# Nanobody contacts on a bacterial malonyl-(acyl-carrier protein) O-methyltransferase

The nanobody covered a surface of bacterial malonyl-(acyl-carrier protein) O-methyltransferase built mostly from helices and loops, where aromatic and aliphatic side chains lay among charged ones. All structures and outcomes described here came from computational prediction, and none was tested in the laboratory.

Target sequence: MAAERIFDDWPDRYDRWFETPIGRLVRAFEGELVLEMLAPRPGERILDVGCGTGIFTADILARGASVVGLDISLPMLRRAQRRAGTAPFAAVAGDMARLPMADSSFDRVASITAIEFFRDGAAAVAELFRVARPGAVIVVASLNRLSPWAERRKAQGQSGEKPIFRDAVFRSPAELLACAPVPGEARTAIHFLKDEDPERAGALEAQGRAERRETGAFVAVRWVKP

Starting nanobody: EVQLVESGGGLVQAGGSLRLSCAASGFTISGLILTWYRQAPGKEREWVAAIIFGGKLLYADSVKGRFTISRDNSKNTVYLQMNSLKPEDTAVYYCNVLVIYGWYEEEDYWGQGTQVTVSS

Predicted structure:
Amino acid sequence: MAAERIFDDWPDRYDRWFETPIGRLVRAFEGELVLEMLAPRPGERILDVGCGTGIFTADILARGASVVGLDISLPMLRRAQRRAGTAPFAAVAGDMARLPMADSSFDRVASITAIEFFRDGAAAVAELFRVARPGAVIVVASLNRLSPWAERRKAQGQSGEKPIFRDAVFRSPAELLACAPVPGEARTAIHFLKDEDPERAGALEAQGRAERRETGAFVAVRWVKP
Amino acid sequence: EVQLVESGGGLVQAGGSLRLSCAASGFTISGLILTWYRQAPGKEREWVAAIIFGGKLLYADSVKGRFTISRDNSKNTVYLQMNSLKPEDTAVYYCNVLVIYGWYEEEDYWGQGTQVTVSS
Repeated sequence: MAAERIFDDWPDRYDRWFETPIGRLVRAFEGELVLEMLAPRPGERILDVGCGTGIFTADILARGASVVGLDISLPMLRRAQRRAGTAPFAAVAGDMARLPMADSSFDRVASITAIEFFRDGAAAVAELFRVARPGAVIVVASLNRLSPWAERRKAQGQSGEKPIFRDAVFRSPAELLACAPVPGEARTAIHFLKDEDPERAGALEAQGRAERRETGAFVAVRWVKP
Repeated sequence: EVQLVESGGGLVQAGGSLRLSCAASGFTISGLILTWYRQAPGKEREWVAAIIFGGKLLYADSVKGRFTISRDNSKNTVYLQMNSLKPEDTAVYYCNVLVIYGWYEEEDYWGQGTQVTVSS
């Protein structure tokens, strides 16, 4: 009991940021963009690579799809399983670099805020394409290198202050698109600063979307597997 | 509530070895980013070794091949094995745990430090 609660504490704290006024909006706007680009259909079997605590998994499940969620962190997967409840979700511990899935076995594939850990983005995306069936939609999303939100992380990496930020790779929309050898489309969300007034963030977001800005903090790209 | 307690520091002659321990309480370290930092007098704090997501190990160039970071999840403890110590390794060594909330927010937790002194 106590050990299990201590063991799960950090994934619960991870979710709590997304329940703050700004975090809630970030989660909503990112979820909207992911769902628009991924376009899950009822009955589909979808892979969520780097699923974490299942925040986006829950959005996909709500569209009537079944989800296989892959993450390297068992504590994150346990939280994702709790969030999914009785919905058709299966958790798999594994590494995005070598997916433990067969070729052409998923109707759609998503990977959200995981590709930053891989210097060879093309190799990582190739694994996503491998497990997707022909005609499948593949969506990859990450922190946008062109955004003000990324500037702080890059400075932390360059100064040597936090080694994780030196090791992470943040890509622009064009760089992310270039990770696959087929044409795709890129869109961004989160067109407001981190310290923005939550009551104004919606209007700023709508404006950034209407202007098709490439500097939103969250970049998502979409490909279709030939 | 959340605590990190370093131990294992001390005085050692150049060429010697020390093993630092960092015991965590109030949370589990499994799956978290774990980093050893050091700060010599009059210098800025610098990282020396880290365990990041996926169990990937990172080392600063100045310590590669001499230092080894590891963890024991059953003891909720992270270690720094320091071999072939040099006088320039003299510093207070700090244990750090980092929690990242997406790429937008983070929290980190620090121990109080343990002194390592390497005599020539």

Residues are numbered sequentially along each chain, without an antibody numbering scheme. Each step made one or more swaps in the current lead, the best nanobody up to that point.

## CDR3 and CDR2 near target Tyr14 and Ile164

In step 1, Gly102Phe ranked about level with the starting design, which remained the lead. The CDR3 glycine had only grazed target Tyr14, whereas the new ring lay against target Tyr14, Phe18, Ile55 and Thr113. Binder Leu98, Tyr101 and Trp103 each gave up some contact, which may have cancelled the gain.

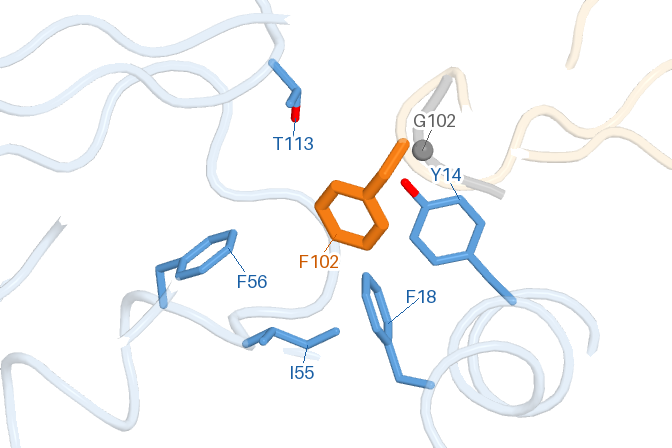
Gly102Phe beside target Tyr14, Phe18, Ile55 and Thr113, with the old residue gray, the new one orange and the target's residues blue. Dashes in these pictures mark polar contacts in a single prediction; the text counts only contacts that most of the models share.

Step 2, Ile52Leu, ranked higher and became the current lead. Both side chains at this CDR2 position rested on target Ile164 and Asp167, so the local contacts did not explain the gain. Leucine's different branching may have let the binder settle better, since its Thr28 now reached target Pro75 and its Glu106 reached target Phe165.

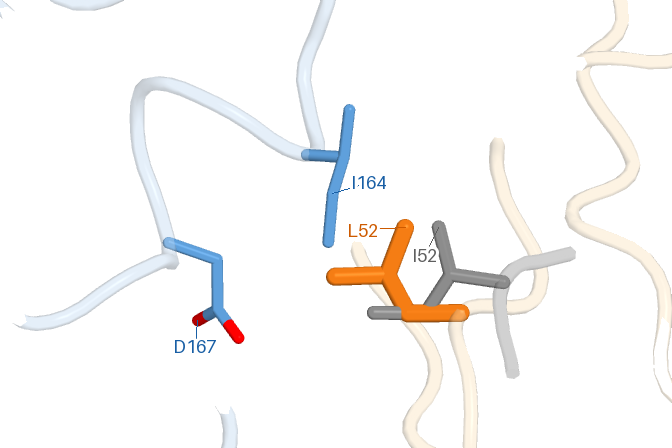
Ile52Leu beside target Ile164 and Asp167.

## CDR3 and its aromatic and charged partners

The calculation disfavored step 3, Thr28Ser + Gly102Asp + Tyr104Ser. Binder Tyr104 had lain against target Trp17, Val26, Glu30 and Trp149 and hydrogen-bonded to Glu30; of these partners, serine kept only Trp149. Asp102 brought a negative charge close to the same glutamate, and Ser28 in CDR1 loosened from target Pro75. Lost packing and repulsion were both plausible causes.

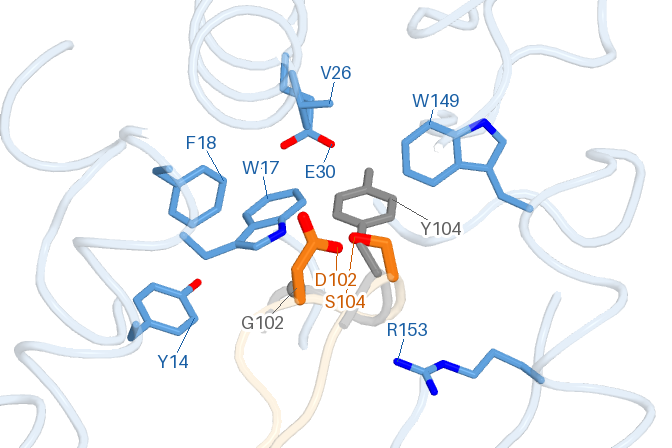
Tyr104Ser and Gly102Asp among target Trp17, Val26, Glu30 and Trp149.

Step 4, Lys56Ser + Trp103Phe + Glu106Thr, came out far behind in the prediction. In the lead, Lys56 paired with target Asp167, and Glu106 with target Arg152 and Arg153. Binder Trp103 filled a pocket including target Phe117, Leu143, Phe165 and Phe170, and hydrogen-bonded to target Glu116. The variant could not be placed reliably, leaving no new contacts to interpret.

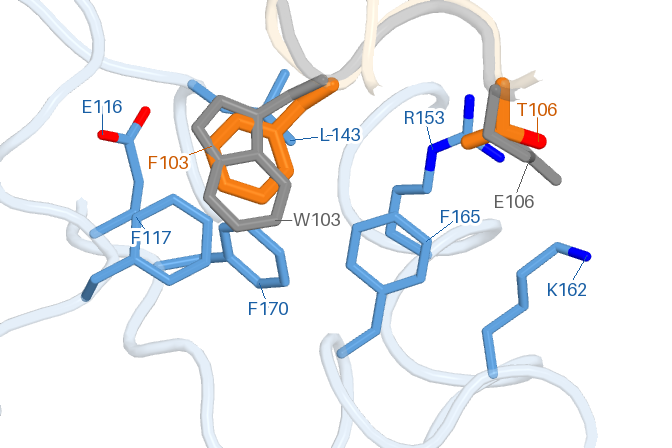
Trp103Phe and Glu106Thr with target Glu116, Phe117, Arg153 and Phe165.

Thr35Val + Glu105Tyr + Asp108Val ranked far lower in step 5. Val35 in CDR1 still met target Pro163, and Tyr105 still met target Trp17. However, the salt bridges from Glu105 to target Lys194 and from Asp108 to target Lys162 disappeared. Although binder Glu106 picked up Lys162, removing acids from this basic patch was probably costly.

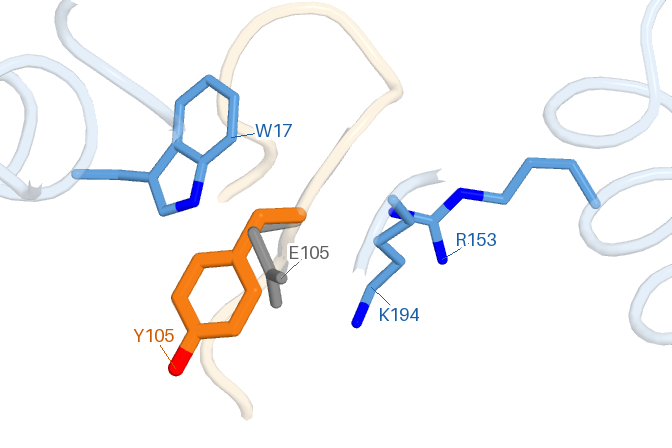
Glu105Tyr near target Trp17, Arg153 and Lys194.

## CDR2 between target Phe117 and Asp167

Step 6, Leu52Asn + Leu58Ile + Glu107Asp, ranked lower. Asn52 traded packing against target Asp167 for a hydrogen bond, Ile58 no longer reached target Pro163, and Asp107 lost a marginal contact with target Arg13. Binder Ala50 also left Pro163, suggesting that the new polar bond did not repay the thinner nonpolar cover.

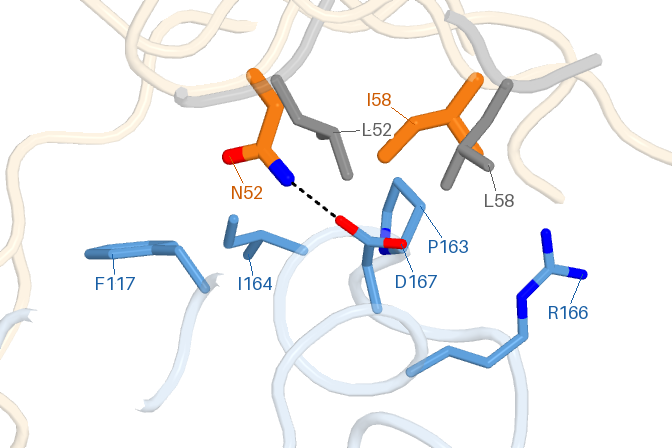
Leu58Ile and Leu52Asn beside target Pro163, Ile164 and Asp167.

In step 7, Gly54Phe + Leu58Arg + Ile100Leu came out ahead, and all three swaps were carried forward. Where glycine had hardly reached target Ile72, Phe54 covered a hydrophobic patch of target Ile72, Phe117 and Phe118. Arg58 exchanged nonpolar contacts for a salt bridge to target Asp167, while Leu100 in CDR3 kept target Phe165 but released Ile164. The ring and the charge pair were both plausible gains, though neither was tested alone.

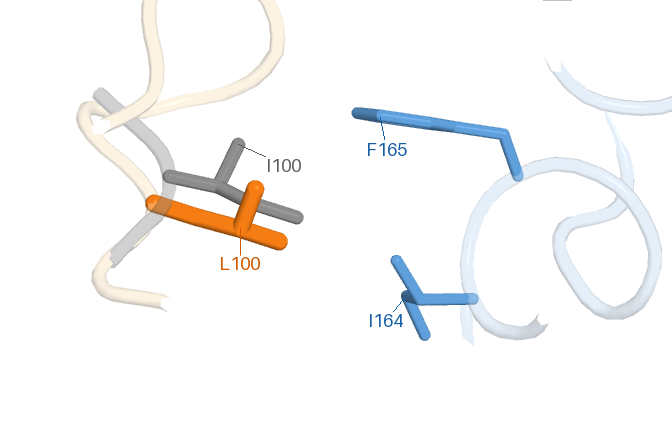
Ile100Leu next to target Ile164 and Phe165.

Step 8, Leu52Ile + Phe54Gly, was disfavored, so both reversions were dropped. Ile52 met target Ile164 and Asp167 as leucine had, but glycine left the target's Ile72, Phe117 and Phe118 without the ring. This fitted a useful role for Phe54 without isolating it, because isoleucine at 52 had already trailed leucine.

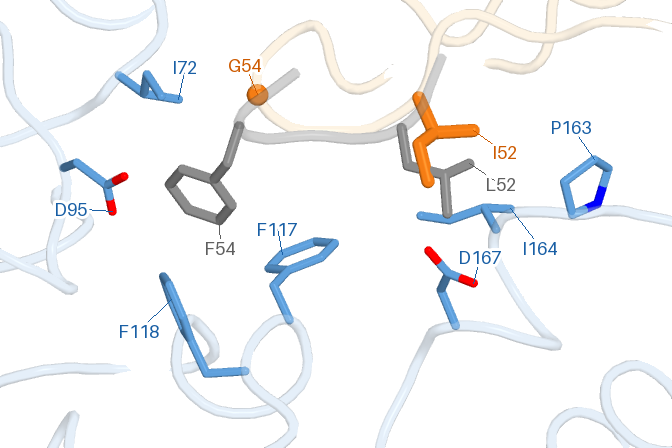
Leu52Ile and Phe54Gly with target Ile72, Phe117, Phe118, Ile164 and Asp167.

## Aromatic contacts around target Phe117 and Trp17

Tyr101Phe + Trp103Leu + Glu106Asp fell behind the current lead in step 9. Leu103 still touched target Glu116, Phe117 and Leu143, but lost the Glu116 hydrogen bond and pocket walls including Phe165 and Phe170. Phe101 left target Trp17, and Asp106 gained a salt bridge to target Lys162 while losing the bond to Gln156. An underfilled pocket was a likely contributor.

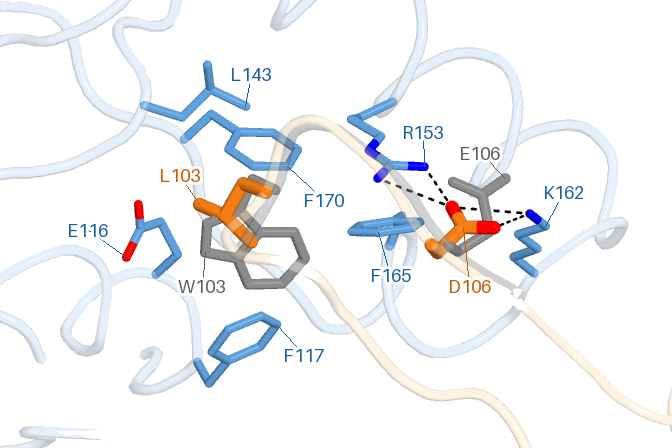
Trp103Leu and Glu106Asp among target Glu116, Phe117, Leu143, Arg153 and Lys162.

The calculation favored step 10, Phe53Tyr + Tyr101Phe, which became the current lead. Tyr53 in CDR2 stayed on target Phe117, and Phe101 kept target Arg13 and Tyr14 while losing Trp17. Binder Leu100 also gained contact with Phe117. These small shifts did not clearly explain the result or show which hydroxyl change mattered.

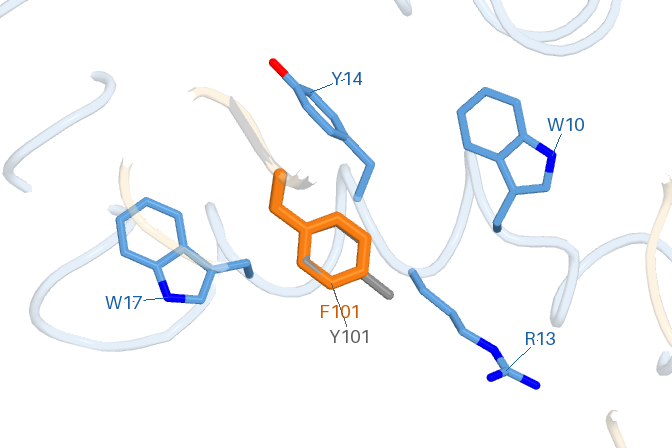
Tyr101Phe beside target Trp10, Arg13, Tyr14 and Trp17.

Step 11, Thr28Pro + Arg58Lys + Glu105Asp, ranked lower. Lys58 and Asp105 preserved the salt bridges to target Asp167 and Lys194, respectively. Pro28 nestled against target Phe7, Trp10 and Pro75 but lost the backbone hydrogen bond to Trp10, perhaps because proline has no amide hydrogen. Binder Leu100 also left target Phe117. Conserving the charges was not enough in this combination.

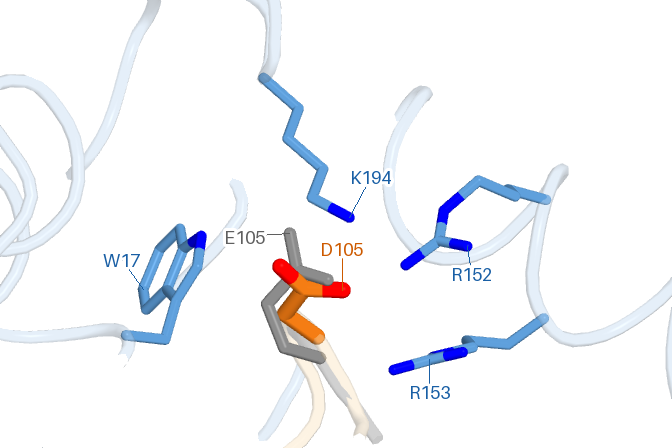
Glu105Asp near target Trp17, Arg152, Arg153 and Lys194.

In step 12, Tyr53Pro + Trp103Ser + Glu106Asp was strongly disfavored. Ser103 kept its backbone bond to target Arg153, but its packing shrank to target Leu143 and the Glu116 hydrogen bond vanished. Asp106 lost target Arg152 and Gln156. Pro53 still touched target Phe117, though it may have strained CDR2 and added to the likely cost of the vacated pocket.

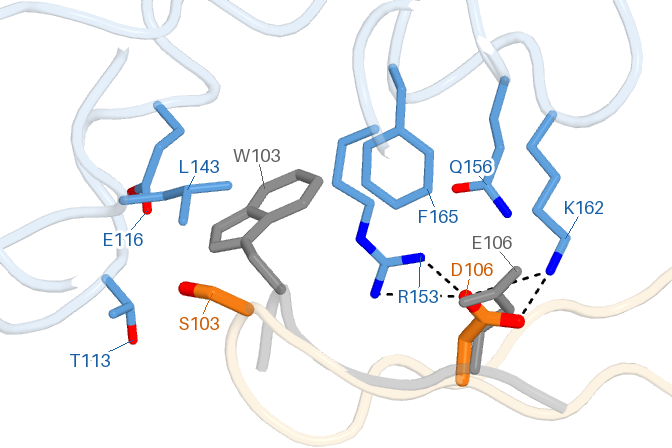
Trp103Ser and Glu106Asp with target Glu116, Leu143, Arg153 and Gln156.

## CDR3 along target Trp10, Tyr14 and Trp17

Val99Trp + Glu105Tyr came out behind in step 13. Trp99 found no partner beyond target Trp10, which valine had already reached. Tyr105 stayed on target Trp17 but forfeited the salt bridge to Lys194, as in step 5. Both results pointed toward an acid at 105, although other swaps were present each time.

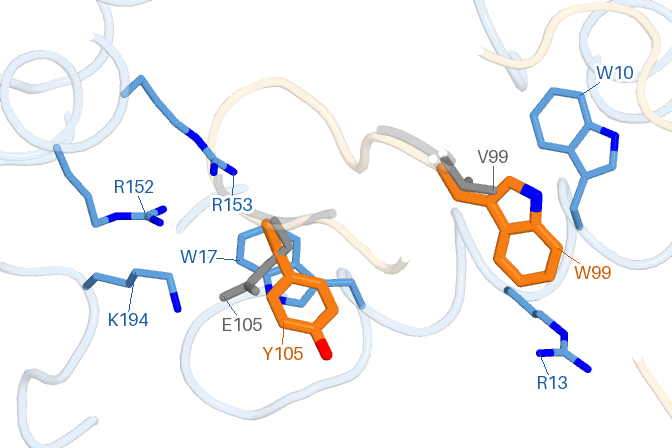
Glu105Tyr and Val99Trp near target Trp10, Trp17 and Lys194.

Step 14, Leu100Pro + Gly102Asp, ranked far below the current lead. Proline abandoned leucine's contacts with target Phe117 and Phe165 and may have distorted CDR3. Asp102 met target Phe18 and hydrogen-bonded to Thr113, but again sat near target Glu30. Since phenylalanine had been tolerated at 102, charge seemed a likelier problem there than bulk.

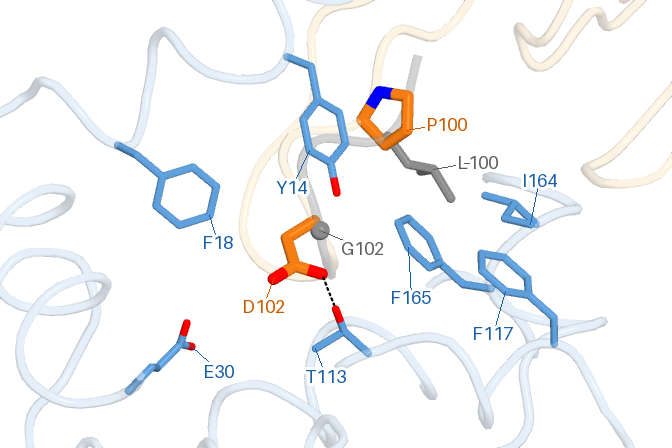
Gly102Asp and Leu100Pro among target Glu30, Thr113, Phe117 and Phe165.

## The pocket at target Glu116

Trp103Phe alone ranked lower in step 15. The smaller ring retained most of the pocket, including target Phe117, Leu143, Phe165 and Phe170, but lost Thr113 and the hydrogen bond to Glu116. Binder Glu106 also lost its bond to target Gln156. This isolated a preference for tryptophan, probably because its indole supplied both a broad face and an NH donor.

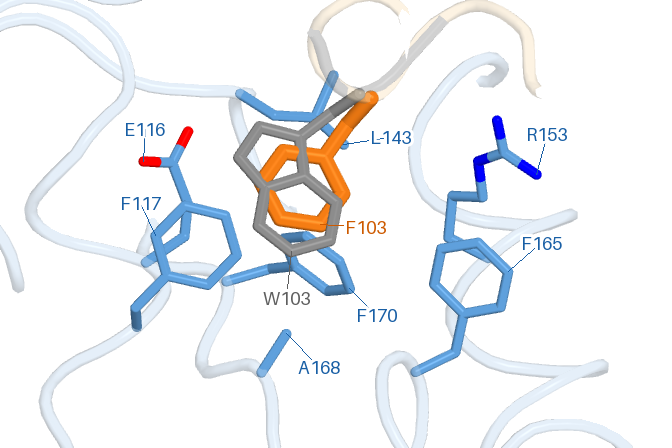
Trp103Phe among target Glu116, Phe117, Leu143, Phe165 and Phe170.

The prediction placed step 16, Lys56Arg + Trp103Asn + Glu106Asp, behind the current lead. Arg56 kept lysine's hydrogen bond to the backbone of target Phe117, while Asp106 lost target Lys162 and Gln156. Asn103 did hydrogen-bond to target Glu116 but otherwise rested only on Leu143, suggesting that a donor could not stand in for the whole indole.

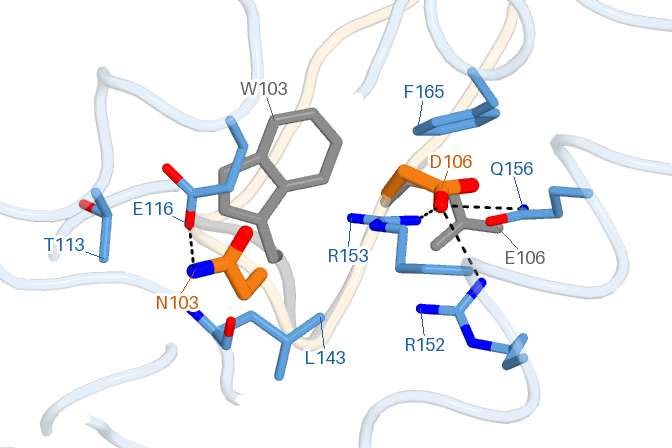
Trp103Asn and Glu106Asp with target Glu116, Leu143, Arg152 and Arg153.

## CDR1 near target Trp10 and Pro75

Step 17, Phe27Gln + Gly31Asp + Lys56Met, was disfavored by the calculation. Gln27 still met target Trp10, though without an aromatic ring, and binder Thr28 lost its backbone bond to that residue. Met56 could not keep the hydrogen bond to the backbone of target Phe117. Asp31 gained a hydrogen bond to target Ser73 and contact with Pro75, apparently too little to compensate.

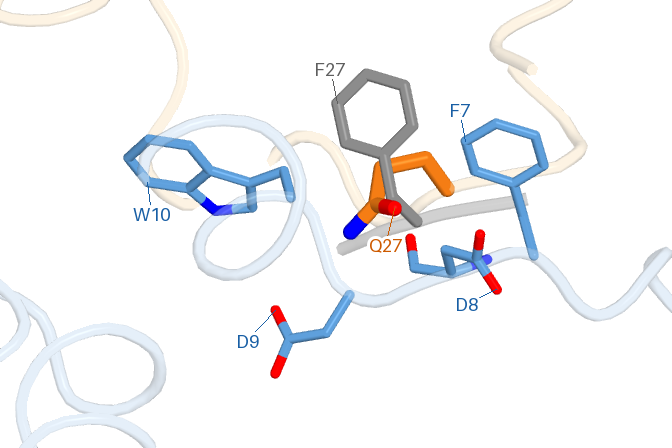
Phe27Gln beside target Phe7, Asp8, Asp9 and Trp10.

## The whole interface

The best design came from step 10 and carried Ile52Leu + Phe53Tyr + Gly54Phe + Leu58Arg + Ile100Leu + Tyr101Phe. It ranked far higher than the starting nanobody, and its interface was predicted with confidence.

Final nanobody: EVQLVESGGGLVQAGGSLRLSCAASGFTISGLILTWYRQAPGKEREWVAAILYFGKLRYADSVKGRFTISRDNSKNTVYLQMNSLKPEDTAVYYCNVLVLFGWYEEEDYWGQGTQVTVSS

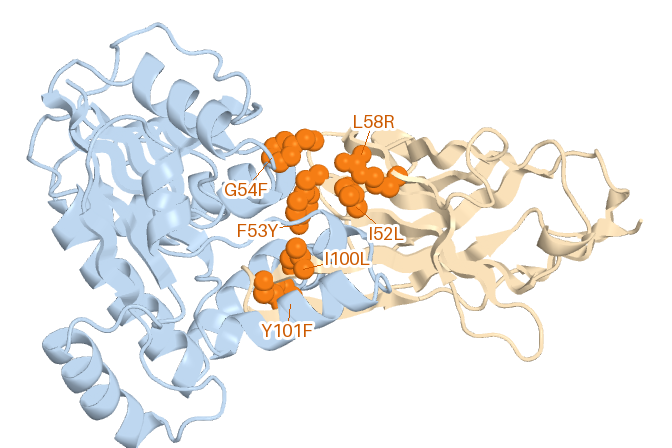
The final complex, with the target pale blue, the binder pale orange and the side chains that differ from the start as orange spheres.

The predictions favored a CDR3 with large aromatics followed by acids. Trp103 had the clearest support, filling the target's hydrophobic pocket while bonding to its Glu116. Combined swaps also pointed to Tyr104 against target Trp17 and Glu30, and to Glu105, Glu106 and Asp108 facing the target's basic Arg152, Arg153, Lys162 and Lys194. An aliphatic residue at binder position 100 and a ring at 101 covered target Phe165 and Tyr14, respectively.

In CDR2, leucine was favored over isoleucine at 52 in a direct comparison. Aromatics at 53 and 54 around target Phe117, and Arg58 opposite target Asp167, were favored as parts of combinations. The best design also kept a hydrogen-bond donor at 56, and Phe27 and Thr28 against target Trp10.

The calculation disfavored shrinking Trp103. With less certainty, because those swaps came in groups, it also argued against an acid at 102 near target Glu30, a small residue at 104, neutralized or shortened CDR3 acids, and proline at 28, 53 or 100.